# Varying a minibinder against restriction endonuclease subunit S

The target is restriction endonuclease subunit S from Coriobacteriales, possibly a single domain of it.

Target sequence: MGYKPSSPVFLGDIILLEDSKREPLSSMQRASRKGQYPYYGAQGIVDYLSDYTFEGKRLLVAEDGENLRSRKLPIANSVDGKFRVNNHAHVLCETNKCNIDYLRFYLNSTDISAYITGSTQPKLSQTSLLGMRLDLPPKEKQDAIVSFLAAIERKINLNTRLNGYLAA

Starting minibinder sequence: DSDGDDRDRREDSREKIEKLMKKLDKTTEKLEKFLEEVVKEIRELVKKPPFTDDDGWDELPKKYAKELEKILKKLRDDLDDDPDD

Backbone model:
Amino acid sequence: MGYKPSSPVFLGDIILLEDSKREPLSSMQRASRKGQYPYYGAQGIVDYLSDYTFEGKRLLVAEDGENLRSRKLPIANSVDGKFRVNNHAHVLCETNKCNIDYLRFYLNSTDISAYITGSTQPKLSQTSLLGMRLDLPPKEKQDAIVSFLAAIERKINLNTRLNGYLAA
Amino acid sequence: DSDGDDRDRREDSREKIEKLMKKLDKTTEKLEKFLEEVVKEIRELVKKPPFTDDDGWDELPKKYAKELEKILKKLRDDLDDDPDD
Repeated sequence: MGYKPSSPVFLGDIILLEDSKREPLSSMQRASRKGQYPYYGAQGIVDYLSDYTFEGKRLLVAEDGENLRSRKLPIANSVDGKFRVNNHAHVLCETNKCNIDYLRFYLNSTDISAYITGSTQPKLSQTSLLGMRLDLPPKEKQDAIVSFLAAIERKINLNTRLNGYLAA
Repeated sequence: DSDGDDRDRREDSREKIEKLMKKLDKTTEKLEKFLEEVVKEIRELVKKPPFTDDDGWDELPKKYAKELEKILKKLRDDLDDDPDD
């Protein structure tokens, strides 16, 4: 059941890349397709559409944009439910080798500048993403680590939401 | 209650809310830094060969439990110290 890597692995060997299911849509194209399903870009929801192409938990990793270098916001964001994605975020699906939230924490805490190209328009290509090397503990340890980190993260998110409520 | 008195009460409440928001922001920053430190330590532990069935990984929450409680206690203390002046 559990995957036990003994050395650094390539990211492409532990996830399923679903970028082929992405659909870039202009604001004009979206105007006739408004609805309830989120349409994600690199840094979150950019619109809501009447249909979806993804269902279930995925990790979205920014493909381009200044945030790849500034890291002012997380570059990897977990999404779940029914949604669409544009061409500014890579779509990663969990496999039995990797807890996708472990990978989210890893990417958001790791200097990946060696994999970023472009000076004025930073880019993390599919090839660079899949070729990224990482140290991956056994799956069972990933799950335990995620359980602990997610508890801390939930408290952070609660405080942030409370602060937003107080600002209103 | 007059309009002037009602407005003064709202301004006092806004000041209390702003103080609470600053305390929540400060605690949130401490939690974010704590999360970063825990993640950094986990990354260093993962680099140490071999990845074994060593129980050290199972002890990680216990190792940081005291520090987490300290951060949360500080948040509670900061909220309670908001004066009722």

Every structure and binding effect described here came from computation, not from experiment.

## Helix 1 and the loop

The first variant made the change V46N in binder helix 1, where valine had rested against the target's D135 and P137. Predicted affinity decreased, and the starting design remained the incumbent. No reliable binding pose emerged, perhaps because a polar amide suited the nonpolar proline ring poorly.

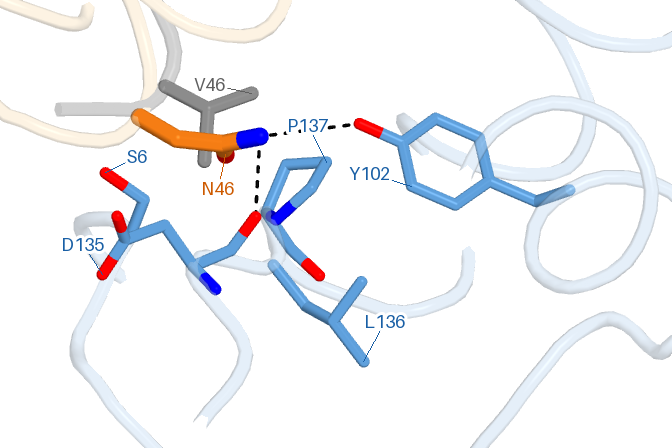
V46N near D135 and P137, with the old side chain gray, the new one orange and target residues blue. These views use one predicted model apiece and draw its polar contacts as dashes; some don't hold up in repeat predictions, and the text doesn't count them.

E32A and V39A shortened helix 1 side chains that had touched target I156 (E32) and S109 and L149 (V39). The modelled interaction got much weaker, and the binder could not be placed with confidence. Lost packing was a plausible cause, though either change could have been responsible.

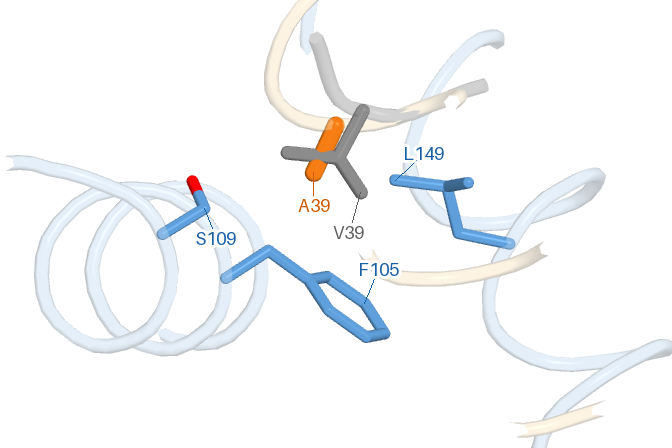
V39A with target F105, S109 and L149.

Next, I17M in helix 1 joined F51Y and D53W in the loop. I17 had contacted target L166, F51 had lain against L136 and P137, and D53 had no stable partner. The combination was predicted to be deleterious. Without a trustworthy pose, the cause stayed unclear.

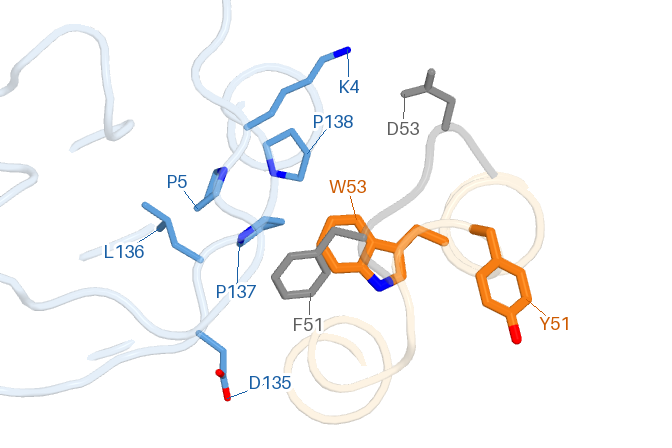
F51Y and D53W laid onto the earlier design's pose, near target L136, P137 and P138.

## Where both helices meet the target

M21S and L35K in helix 1 came with W57F in helix 2. On the target, M21 had touched N163, L166 and A167; L35 had touched L149, I152 and I156; and W57 had touched K141 and I145. Predicted affinity increased, making this variant the incumbent. S21 hydrogen-bonded to N163, K35 packed against I152 and E153 and formed a salt bridge with the latter, and F57 added P137 to the tryptophan's partners. Binder D55 also paired with target K141. Better polar matching may have helped, but no change was tested separately.

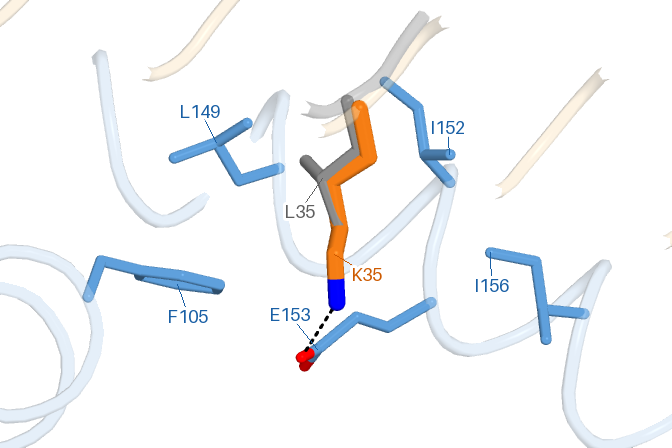
L35K with target L149, I152, E153 and I156.

L75E altered a helix 2 leucine that had only grazed target N159. It was predicted to strengthen binding and was carried forward. The glutamate formed a salt bridge with target K155 and a hydrogen bond to N159, which also gained bonds to binder T28 and the L24 backbone. Although K35 lost some packing, a carboxylate apparently suited this polar patch better than leucine.

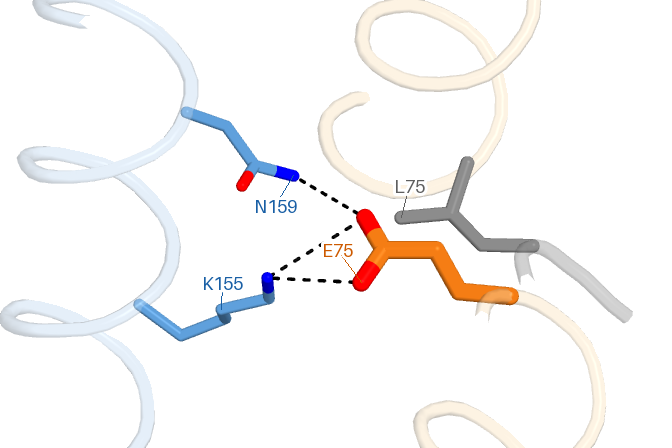
L75E with target K155 and N159.

The following variant combined D25E, V46K and, in helix 2, L68Y. D25 had hydrogen-bonded to target N163, V46 had contacted D135 and P137, and L68 had leaned on F148. Predicted affinity was lower than the incumbent's. K46 bonded to Y102 and the D135 backbone, and Y68 to the A151 backbone, but K46 left P137 and E25 hardly reached N163. Binder L24 also lost its hold on N159. The new bonds seemingly did not repay these losses.

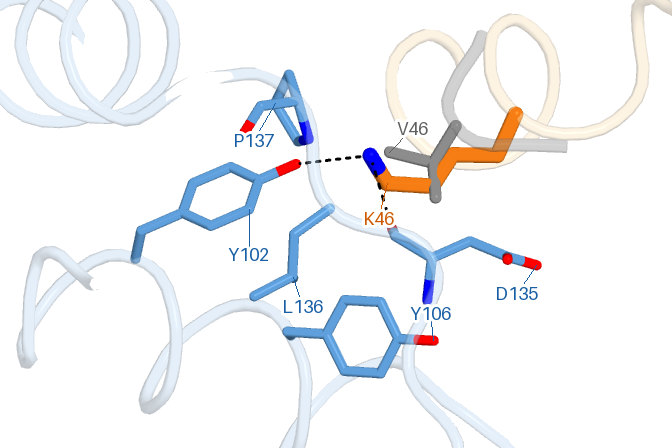
V46K with target Y102, Y106, D135 and P137.

P50A replaced a loop proline that had brushed target P5, while L68F enlarged the leucine on F148. The pair was predicted to be neutral and was not kept. F68 extended to A151 and I152, but binder F51 slipped off L136 and P137, so gains and losses may have cancelled.

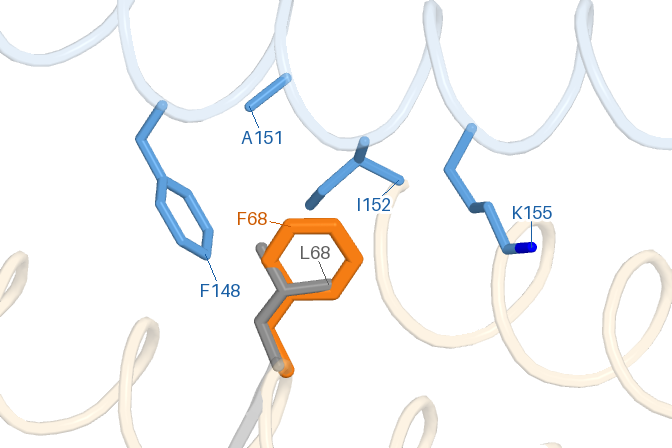
L68F with target F148, A151 and I152.

S21Y and E32W put aromatic rings in place of a serine bonded to target N163 and a glutamate lying on I156. Predicted affinity was essentially unchanged, and the incumbent stayed. Y21 packed against N163 and L166, W32 still touched only I156, and binder D25 lost its bond to N163. The extra bulk seemed to offer no net advantage.

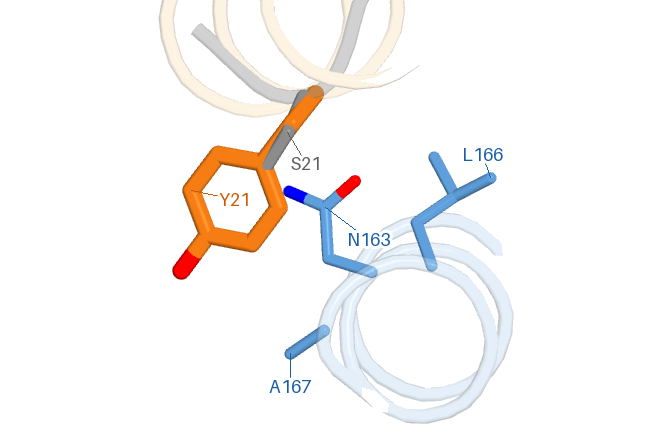
S21Y with target N163, L166 and A167.

## The length of helix 1

K48L changed a helix 1 lysine with no lasting target contact. The modelled interaction got weaker, and the change was dropped. Leucine found no partner either, while binder T28 lost its bond to target N159 and R43 lost contact with T110. Any effect was presumably indirect, and the local contacts did not explain it.

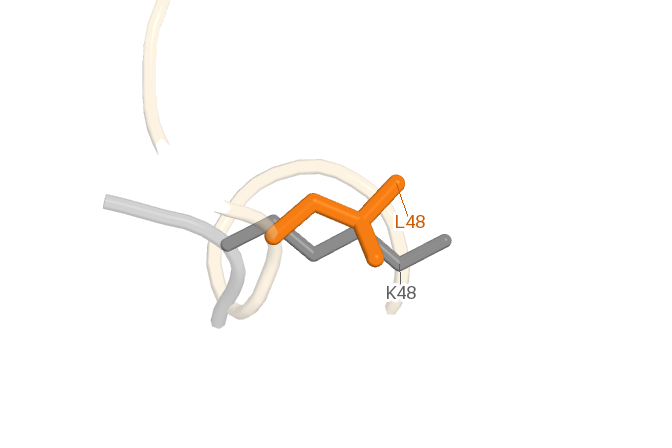
K48L, with no target residue close enough to be drawn.

D25K and R43L were tried together. D25 had bonded to target N163, while R43 had packed against Y106 and T110 and hydrogen-bonded to T110. Predicted affinity was higher, and both changes entered the incumbent. K25 scarcely met N163, and L43 retained only Y106. Elsewhere, binder V39 gained packing on S109 and F51 a backbone bond to K141, while D55 lost its salt bridge. These contacts offered no clear explanation, though the surrendered hydrogen bonds appeared dispensable.

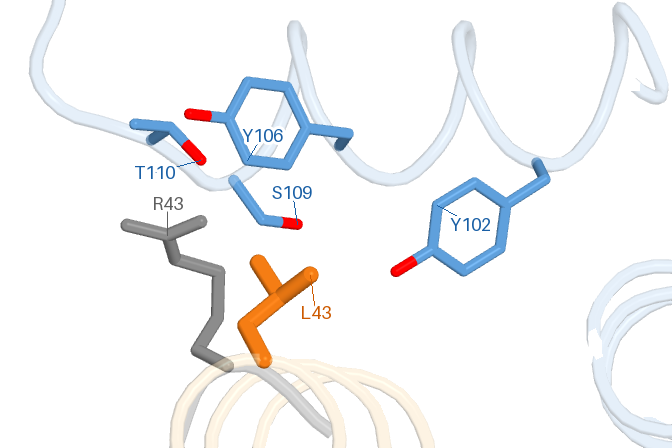
R43L with target Y106, S109 and T110.

F34L shrank a ring that had contacted target F148 and I152, and T52D altered a loop residue just within reach of K141. Predicted affinity held steady, so neither was retained. L34 kept only I152. D52 made a backbone hydrogen bond to K141 as binder F51 and D53 lost theirs, possibly an even exchange.

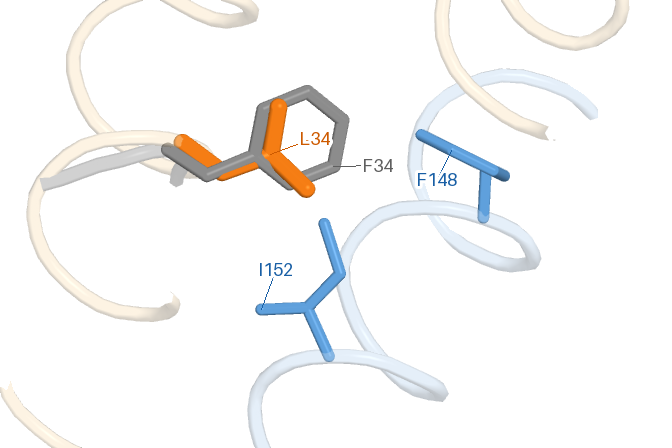
F34L with target F148 and I152.

L24A trimmed a leucine that had nestled among target N159, L162 and N163, its backbone bonded to N159. This was predicted to weaken binding greatly and was discarded. Alanine made only glancing contact with the asparagines, and neighboring binder L20 came away from L166. The leucine probably anchored this stretch of helix.

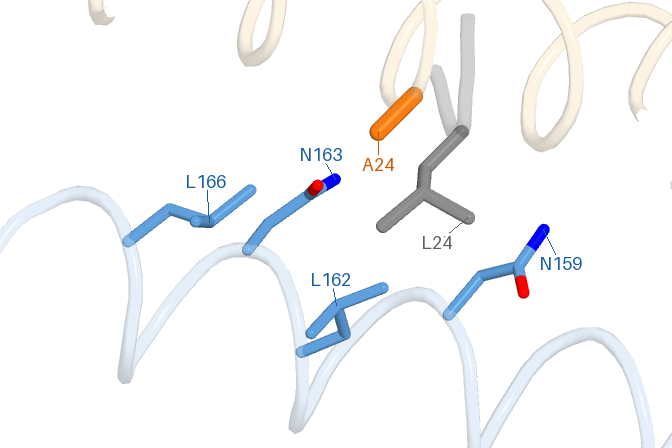
L24A with target N159, L162, N163 and L166.

Another variant carried K25Y, T28K and L43F. K25 had skimmed target N163, T28 had bonded to N159, and L43 had rested on Y106. The set was predicted to be neutral, leaving the incumbent in place. Y25 remained marginal, K28 traded the hydrogen bond for packing on I156, and F43 met Y102, F105 and Y106. The wider aromatic contact may merely have offset lost hydrogen bonds.

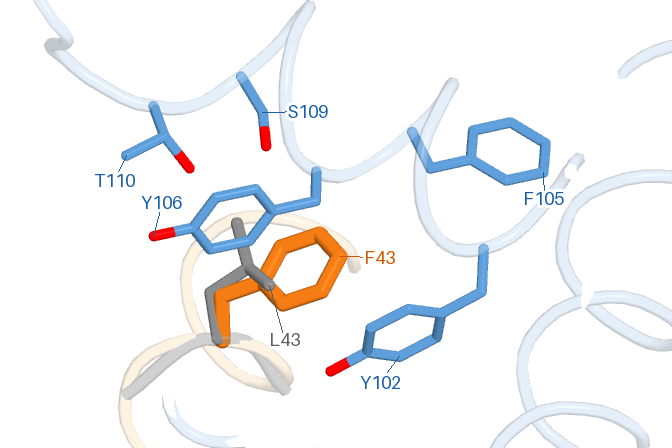
L43F with target Y102, F105 and Y106.

K35I and L43V introduced beta-branched residues. K35 had touched target I152 and formed the salt bridge with E153, and L43 had contacted Y106. Predicted affinity decreased, and the pair was set aside. V43 kept Y106 and I35 packed against F105, L149 and I152, but the salt bridge vanished and binder E32, V38 and V39 lost packing. This fitted a preference for lysine at 35, without isolating it.

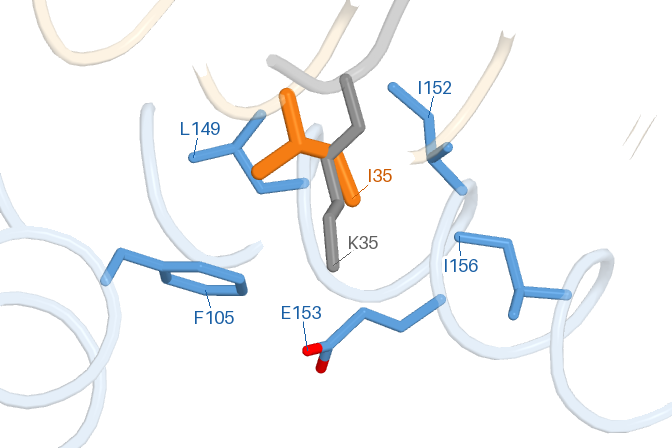
K35I with target F105, L149, I152 and E153.

F34L was then tested alone, again removing the ring from target F148 and I152. The modelled interaction was about as strong as before, and the incumbent kept F34. Leucine held only I152, suggesting that this position's contact with F148 was expendable.

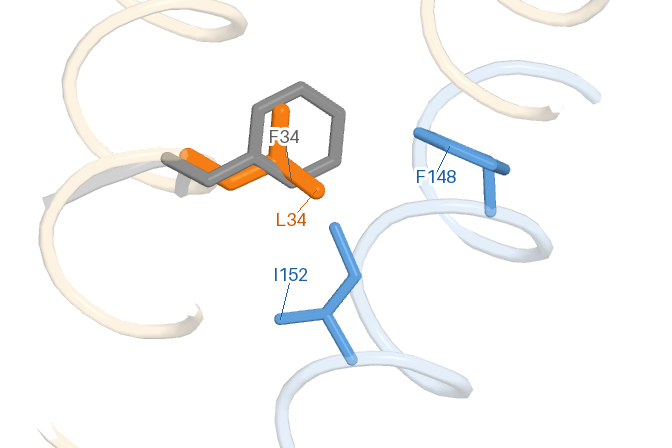
F34L with target F148 and I152.

## Around the loop and its flanking helices

P49G in the loop and P61M in helix 2 replaced prolines that had no consistent target contact. Together they were predicted to be beneficial, and this variant became the incumbent. G49 found no partner, but M61 packed against target F148. Binder F51 regained P138 and D55 its salt bridge with K141, as backbone bonds to K141 disappeared. Fuller coverage of F148, a more flexible loop or a more regular helix could each have contributed.

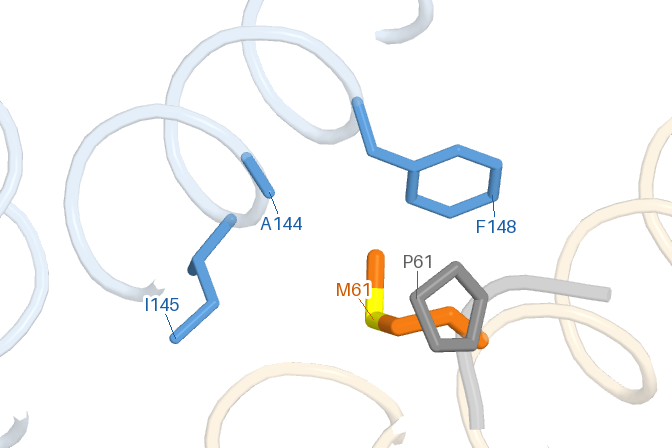
P61M with target A144, I145 and F148.

L43K restored a positive charge where leucine had touched target Y106. Predicted affinity stayed about the same, and the change was not adopted. Lysine hydrogen-bonded to S109 and T110 instead, so polar and nonpolar contacts seemed interchangeable here.

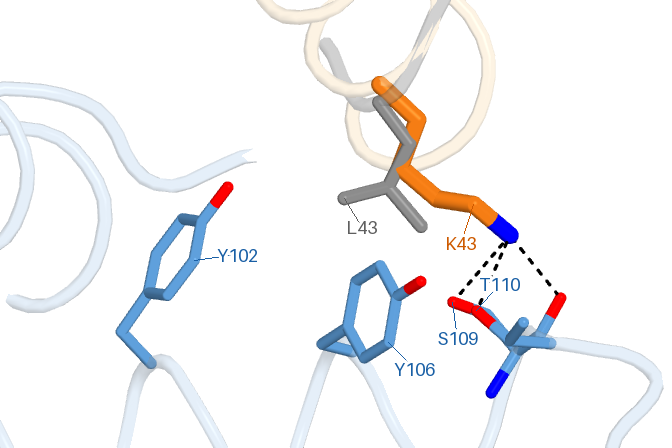
L43K with target Y106, S109 and T110.

## The interface as a whole

The best design carried M21S, D25K, L35K, R43L, P49G, W57F, P61M and L75E. It had a confidently modelled interface and a far higher predicted affinity than the start.

Final sequence: DSDGDDRDRREDSREKIEKLSKKLKKTTEKLEKFKEEVVKEILELVKKGPFTDDDGFDELMKKYAKELEKILKKERDDLDDDPDD

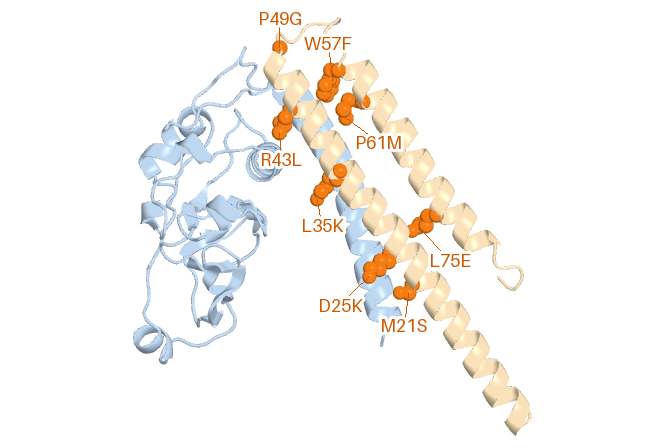
The final complex, with the target pale blue, the binder pale orange and side chains that differ from the start as orange spheres.

The predictions favor a binder that covers the target's nonpolar helical surface and meets the neighboring polar groups with complementary ones. The clearest single-change evidence supports leucine at binder position 24, against target L162 and N163, and glutamate at 75, facing K155 and N159. A small nonpolar residue at 46, beside target P137, also appears to be preferred.

Evidence from combined changes is less certain. It favors lysine at binder 35 opposite target E153, serine at 21 near N163, phenylalanine at 57 on I145, methionine at 61 on F148 and glycine at 49. In the model, binder L31, V38, V39, I42, Y64 and L68 complete the hydrophobic cover over target I145, F148, L149, I152 and I156.

Binder position 34 tolerates phenylalanine or leucine, and 43 leucine or lysine, so extra contacts there need not raise predicted affinity. The predictions argue against shortening L24, cutting both E32 and V39 to alanine, making position 46 polar, or placing leucine at 48, where it finds nothing on the target to pack against.